# Mutating a nanobody against a ribonuclease P protein

The target, the ribonuclease P protein component from the Patescibacteria group: MLSAKHRLRHEKDIKALFAEGKGVFDAVCGLKYRKNGLSDSRFAVVVGTKVSKSAVDRNKVRRRIRSVLEARMDAIKPGYDVAFLVRPGAIKKDFKAIETAVVSSLTRAKLL

The starting nanobody: EVQLVESGGGLVQAGGSLRLSCVASGIEELSDYMAWYRQPPGNERDWVATIIGELILYADSVKGRFTVSRDNAKNTLYLQMNSLEPEDTATYYCWDYDEQIWGQGTLVTVSS

The predicted pose of the binder on its target:
């Protein structure tokens, strides 16, 4: 579970991210990112109902992505707001495939 | 073939209302992440609103006047535009994140 200082939660910050942020598209899990002016990066994981109608399944995907982030937090560039945008293809992927997509998207954004 | 087709544009007097539709074909379900943009004559394309999951975000210039909704049974995204102003004159486009496509646009002209 991400610590509170790494959680992107407020609607105004999420709005700024979608209005002004840069994007990385990925077939499994892309992202939007934007400098935030803080000492820490903050993360949100968006999993919509097109990915799965099951809240249990959506939460499993969220936990998998958060686990990848926790393991790599010291290596991820600080000072960014990031939202992961999970696509429908992610629901049938194992943990390693989700990890690969998350790491690839962070690398392409130059945050790893 | 996936397509987005916007409709509902036209000429309206200031203070009036229009409802725009964006109908998706060639897919079973709209993306969780859909957006409306607009391009005023002679200007760049501006962000208007985003729906992502249950979250709906609006540009400050339209907040309180415009409302985004969707009808998944009809694969249709709507933009209800109230209290229209001449500055709202633009071609309005919808965007689908999963398909990475734009519609062809629908022209809205707001006269004084």
């Amino acid at each position: 579970m991400l610590s509170a200082k790494h959680r992107l939660r407020h609607e105004k910050d999420i709005k700024a991210l979608f209005a002004e942020g840069k994007g990385v598209f990925d077939a499994v899990c892309g992202l939007k990112y934007r400098k935030n002016g803080l000492s820490d990066s903050r993360f949100a994981v968006v999993v919509g109902t097109k990915v799965s109608k099951s809240a249990v399944d959506r939460n499993k995907v969220r936990r998998r992505i958060r686990s990848v982030l926790e393991a790599r937090m010291d290596a991820i560039k600080p000072g960014y707001d990031v939202a992961f945008l999970v696509r429908p293809g992610a629901i049938k992927k194992d943990f390693k495939a989700i990890e690969t997509a998350v790491v690839s998207s962070l690398t392409r954004a130059k945050l790893l | 073939e996936v397509q987005l087709v916007e409709s509902g544009g036209g000429l309206v007097q200031a203070g009036g209302s229009l409802r725009l539709s964006c109908v998706a074909s060639g897919i079973e379900e709209l993306s969780d992440y859909m957006a409306w943009y607009r391009q005023p004559p002679g200007n760049e394309r501006d962000w208007v609103a985003t729906i992502i999951g249950e979250l709906i975000l609006y540009a400050d210039s339209v907040k309180g006047r415009f409302t985004v909704s969707r009808d998944n049974a009809k694969n249709t995204l709507y933009l209800q535009m109230n209290s229209l102003e001449p500055e709202d004159t633009a071609t309005y486009y919808c965007w689908d994140y999963d398909e990475q496509i734009w519609g062809q646009g629908t022209l809205v002209t707001v006269s004084s």

The site combines hydrophobic target residues (I14, F18, F25, V46, L85), a loop running from V47 to V51, and the positive charges of K15, K50 and R87. Numbering is sequential along each chain, not by an antibody scheme.

All the structures and binding changes here come from computation, not experiment. Each variant is built on and compared with the best design so far, called the reference.

## 1. S31A

Binder S31, in CDR1, only grazes target K50. Replacing it with alanine is predicted to weaken binding. A31 grazes K50 too, but the binder shifts elsewhere: D32 and Y33 gain hydrogen bonds, while Y33 leaves target F18, Y58 loses its hydrogen bond to target K15, and D98 its salt bridge to K50. The cost seems indirect.

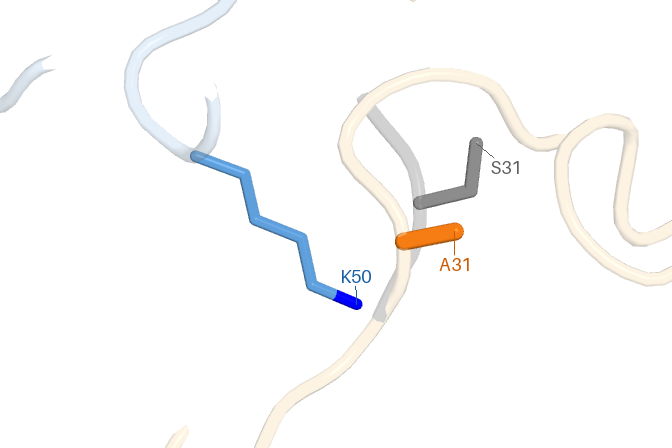
S31A beside target K50, with the old side chain gray, the new one orange and target residues blue. The close-ups each come from a single predicted structure, whose polar contacts are dashed; a bond that most other predictions lack is treated as absent in the text.

## 2. G53V

G53, in the binder's CDR2, has no stable contact with the target. Valine leaves predicted binding essentially unchanged, so it is not kept. It brushes target V46, V47 and G48, while binder Y33 trades target F18 for V46 and binder D98 loses its salt bridge to target K50. Gains and losses may cancel.

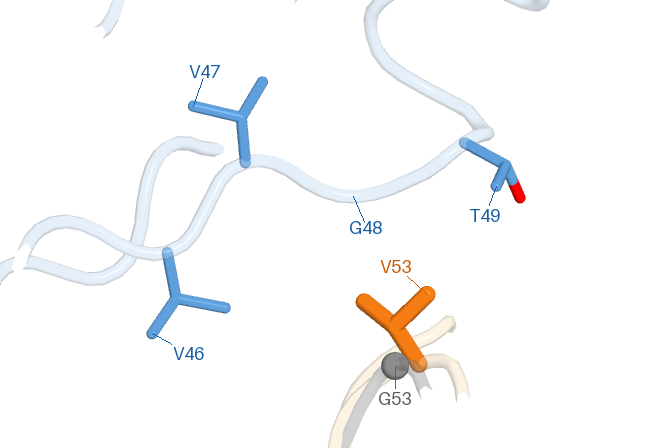
G53V with target V46, V47, G48 and T49.

## 3. D32M+I56L+L57M

Binder D32 rests against target G48 and K50 and hydrogen-bonds to the backbone of T49 and K50. In CDR2, I56 skims target E11, and L57 lies across target E11, I14, K15 and F18. The variant is far inferior by the score, with no reliably placed complex. Methionine cannot reproduce aspartate's hydrogen bonds, a plausible cause, though the other mutations may contribute.

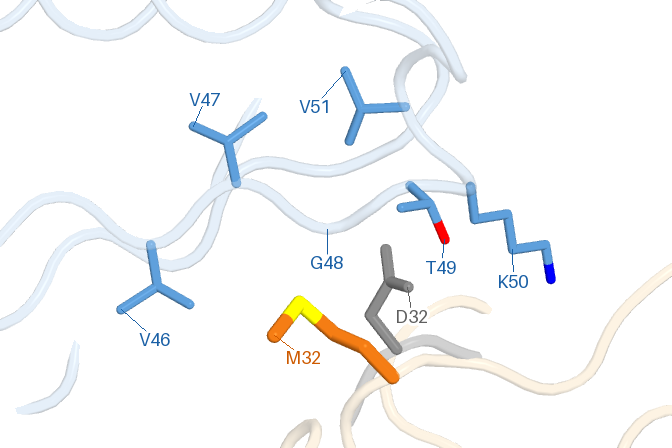
D32M beside the target stretch from V46 to V51.

## 4. S31N+Y33I+Y97H

Alongside S31's light touch on target K50, this changes two binder aromatics: Y33 against target F18 and L85, and CDR3's Y97 against target F25, L85 and R87. Predicted binding weakens sharply, and the binding mode becomes uncertain. Shrinking both tyrosines probably uncovers the hydrophobic patch around L85, but no single mutation can be blamed.

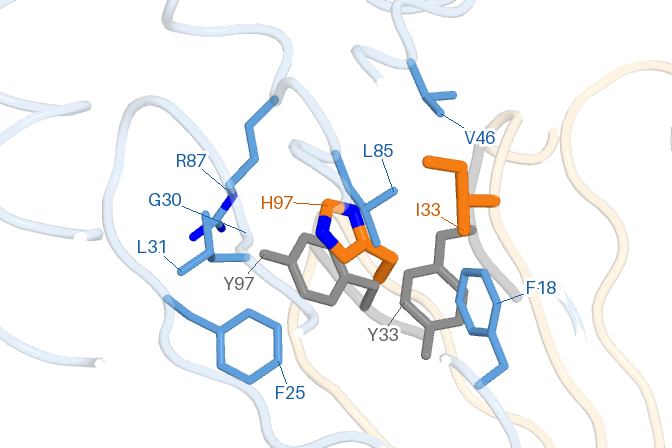
Y97H and Y33I among target residues including F18, F25, L85 and R87.

## 5. S31L

Binder S31, at the edge of target K50, now becomes leucine. This is predicted to weaken binding severely, leaving no trustworthy complex. Serine's faint contact does not explain so large an effect; the shape of CDR1 may be sensitive to this position.

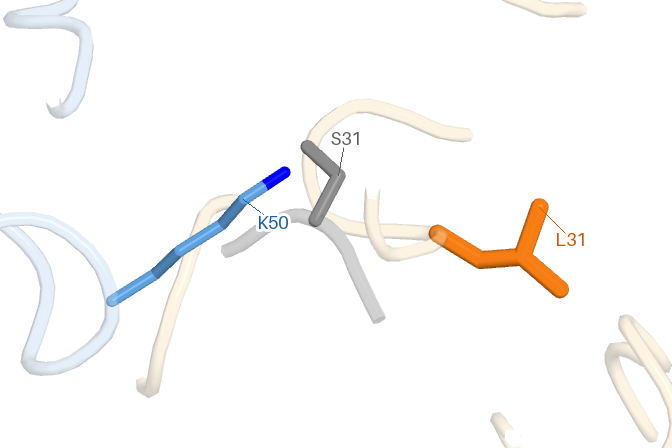
S31L next to target K50.

## 6. Y97Q

Here binder Y97, which covers target F25, L85 and R87, changes alone. Glutamine is far inferior by the score, and the nanobody has no dependable placement. A flexible polar side chain is presumably a poor substitute for a broad ring that can meet both hydrophobic residues and arginine.

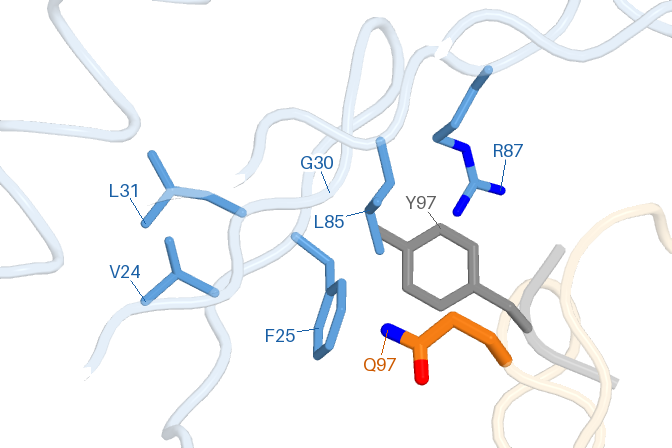
Y97Q with nearby target residues, including F25, L85 and R87.

## 7. D32L

Leucine replaces binder D32, the hydrogen-bond partner of the target backbone at T49 and K50. The prediction is much weaker binding, without a credible bound structure. Leucine is similar in size but nonpolar, which suggests that this loop needs its backbone NH groups satisfied.

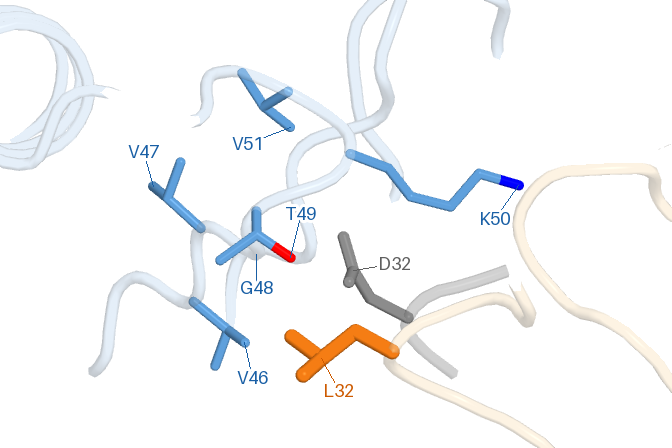
D32L facing target residues V46 through V51.

## 8. L55F+Y97G+Q100W

In the binder, L55 contacts target E11 and I14, Y97 covers target F25, L85 and R87, and Q100 leans on F25. The combination is far inferior by the score and yields no convincing complex. Given variant 6, losing the Y97 ring could be enough, so little can be said about the new aromatics.

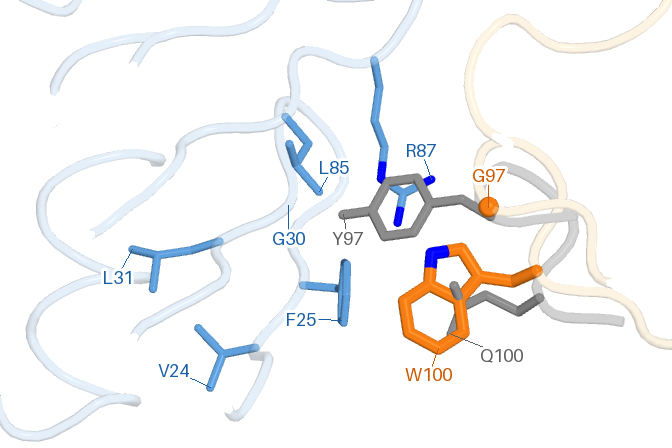
Y97G and Q100W near target F25, L85 and R87.

## 9. E29L

Binder E29, in CDR1, lies against target K50, hydrogen-bonds to it through the backbone, and forms a salt bridge with target K53. Leucine is predicted to strengthen binding, and E29L becomes the reference. The salt bridge goes, both K50 interactions stay, and binder D98 now nestles against target R87. Covering lysine's hydrocarbon stem may be worth more than an exposed charge pair.

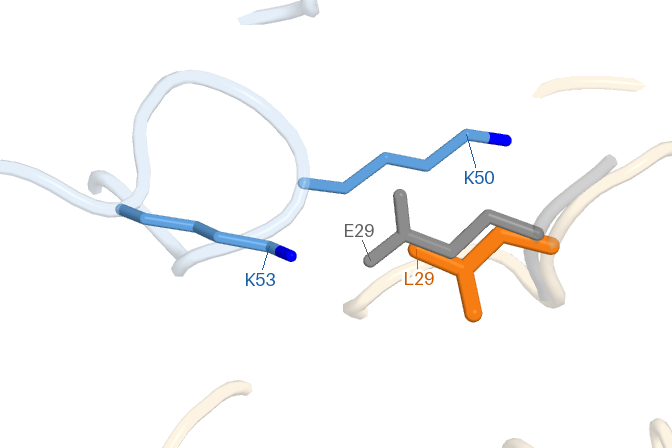
E29L with target K50 and K53.

## 10. D32N+I56D+Y58F

Binder D32 grips the target's G48–K50 loop, while I56 and Y58 sit lightly against target E11 and K15, respectively. Together these mutations are predicted to weaken binding greatly. N32 keeps only the G48 contact, and although F58 makes a backbone hydrogen bond to K15, binder K63 approaches that like charge. D56 is also near acidic E11. Lost loop bonds and repulsion could both contribute.

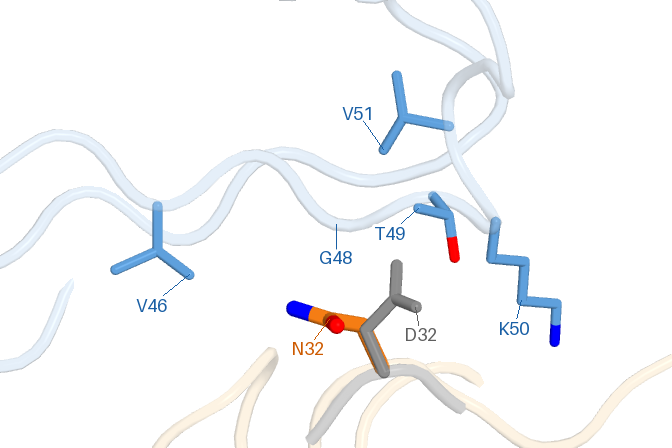
D32N with target V46, G48, T49, K50 and V51.

## 11. G53V

Binder G53, still without a lasting target contact, changes to valine on the E29L background. The result is superior by the score, so the reference becomes E29L+G53V. V53 now settles against target G48, without the losses seen in variant 2. Glycine leaves backbone exposed, and valine probably fills the space beside it.

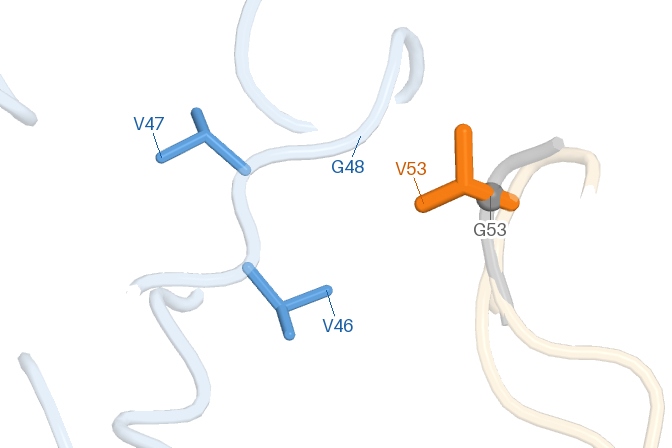
G53V alongside target V46, V47 and G48.

## 12. S31A+I52V+I56K

Binder I52, in CDR2, spans target F18 and V46, whereas S31 and I56 just reach target K50 and E11, respectively. This set is predicted to weaken binding. The shorter V52 keeps F18 but misses V46, K56 grazes target K15, and binder L57 loses target E11 and I14. Thinner hydrophobic packing may matter, though I52V is not isolated.

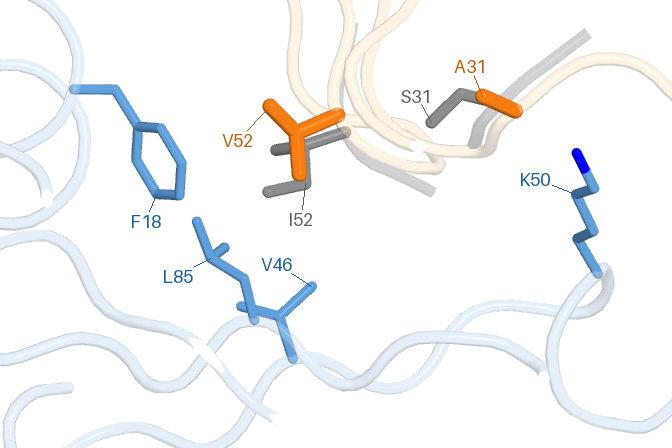
I52V and S31A with target F18, V46, K50 and L85.

## 13. L30V+L55I+D98G

Binder L30 skims target K50, and L55 skims target E11 and I14. D98, in CDR3, forms salt bridges with target K50 and R87 and a backbone hydrogen bond to R87. By the score, the variant is far inferior. G98 keeps only the backbone bond, I55 loses contact, and binder Y33 and L57 both leave target F18. New hydrogen bonds from V30 and Y33 apparently cannot offset the lost charge pairing and packing.

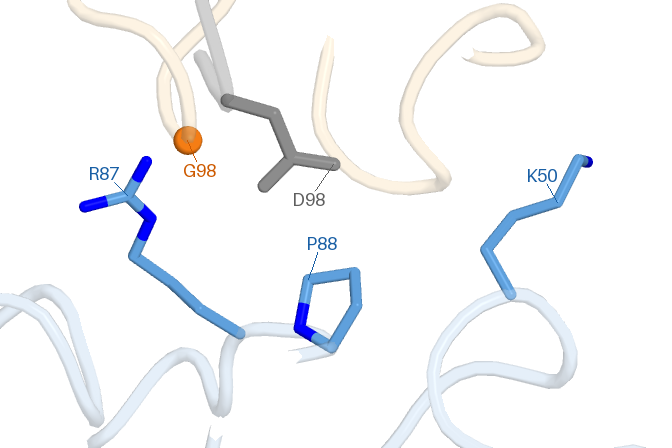
D98G near target K50, R87 and P88.

## 14. L30I

Binder L30, in marginal contact with target K50, is swapped for its isomer. Predicted binding stays about level, and the reference stands. I30 touches K50 just as lightly, so this peripheral position seems to tolerate either shape.

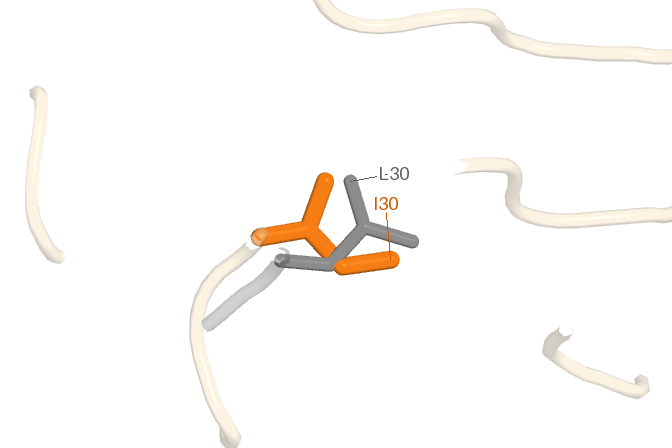
L30I, with no target residue close enough to draw.

## 15. S31A

Binder S31 still only grazes target K50, and alanine is now tried alone on E29L+G53V. It is predicted to weaken binding substantially. A31 makes the same faint contact and nothing else visibly changes, so the contacts leave this result unexplained.

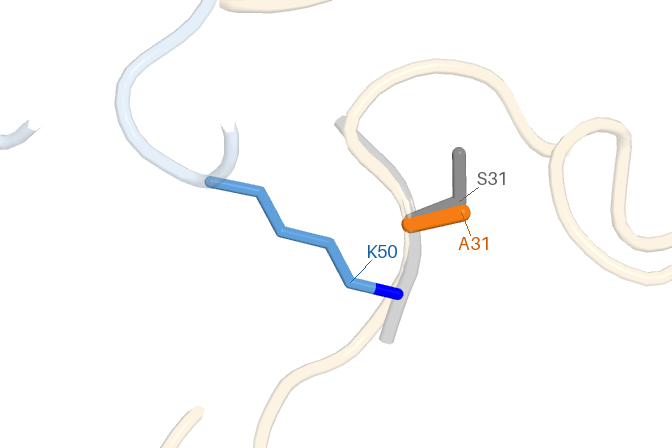
S31A and the neighboring target K50.

## 16. L29S

Binder L29 lies along target K50 and hydrogen-bonds to it through the backbone. Serine is inferior by the score. The hydrogen bond survives but the packing disappears, supporting the idea that leucine's nonpolar bulk is useful here.

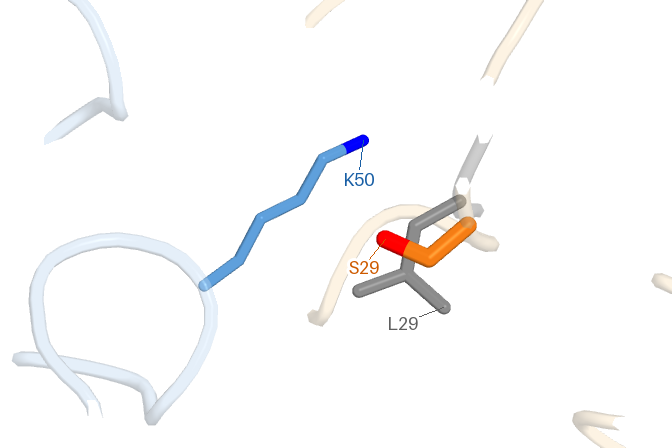
L29S beside target K50.

## 17. S31A+M34V+I56K

Binder S31 and I56 lightly touch target K50 and E11, respectively, and M34, in CDR1, has no persistent target contact. The trio is predicted to strengthen binding and becomes the reference.

The new residues touch no more than the old ones, and binder L57 loses target E11 and I14, so contacts do not explain the gain. V34 might reshape CDR1 from within, and K56 might favor acidic E11. Neither is tested alone, and since S31A fares poorly by itself, the credit belongs to the combination.

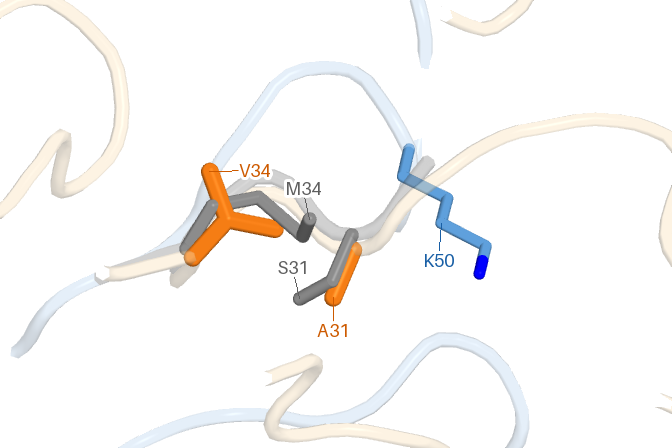
S31A and M34V with target K50.

## 18. Y33F+A59H+D98N

Binder Y33 contacts target F18 and L85, A59 brushes target K15, and D98 pairs with target K50 and R87. Predicted binding weakens markedly. N98 keeps the backbone bond to R87 and meets target P88 but forms no salt bridges. F33 shifts from F18 to target V46, H59 makes no stable contact, and binder Y58 loses its bond to K15. As in variant 13, the missing charge is a suspect, though not the only one.

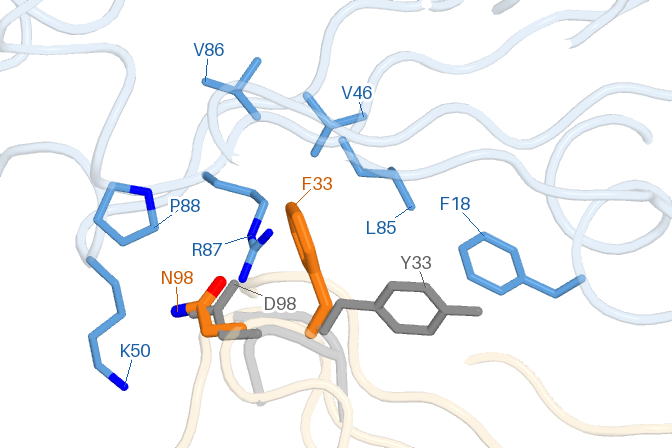
D98N and Y33F among target residues including F18, V46, K50, L85 and R87.

## 19. Q100Y

Binder Q100, in CDR3, leans on target F25. Tyrosine proves far inferior by the score. It still contacts F25, and binder L55 gains target I14, but binder D98 loses its packing against target R87 and binder K63 nears target K15. The larger ring may nudge the nanobody into a poorer orientation.

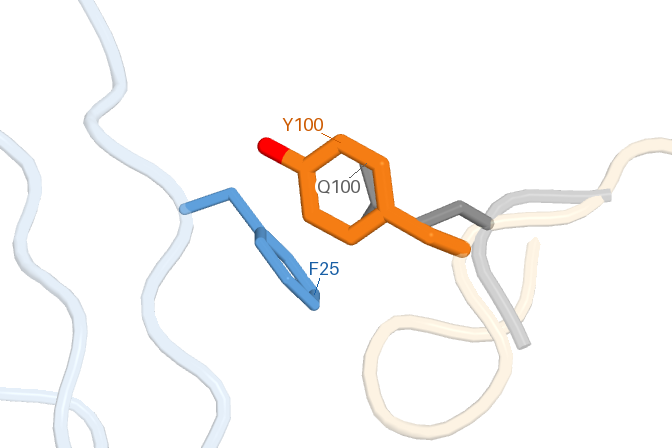
Q100Y against target F25.

## What this target wants

The best design is variant 17, carrying E29L+S31A+M34V+G53V+I56K. It is far superior to the start by the score, with a confidently modelled interface.

Its sequence: EVQLVESGGGLVQAGGSLRLSCVASGIELLADYVAWYRQPPGNERDWVATIIVELKLYADSVKGRFTVSRDNAKNTLYLQMNSLEPEDTATYYCWDYDEQIWGQGTLVTVSS

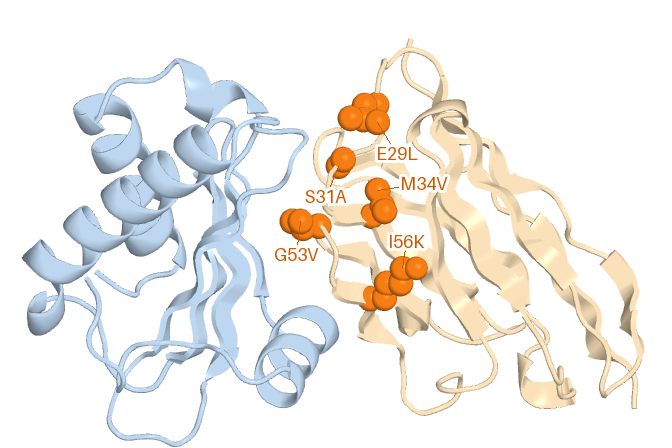
The final complex, with the target pale blue, the binder pale orange and the mutated side chains as orange spheres.

The predictions favor a hydrophobic center with well-placed acids around it. Binder Y33, I52 and L57 gather around target F18, and Y97 covers target F25, L85 and R87. Single mutations support the ring at binder position 97, aspartate at 32 for the target's loop backbone, and leucine at 29 along target K50. With that leucine present, valine at 53 helps, apparently by covering target G48.

Keeping binder D98 between target K50 and R87 also looks favorable, although it only ever changes in combination. Binder W47 and D60, which meet target K15 through packing and a salt bridge respectively, remain untested.

The predictions argue against a nonpolar residue at binder position 32, tyrosine at 100, and changing S31 on its own. Extra acid is not automatically useful against this basic site, as E29L suggests, and even a position with hardly any contact needs judging in the context of its neighbors.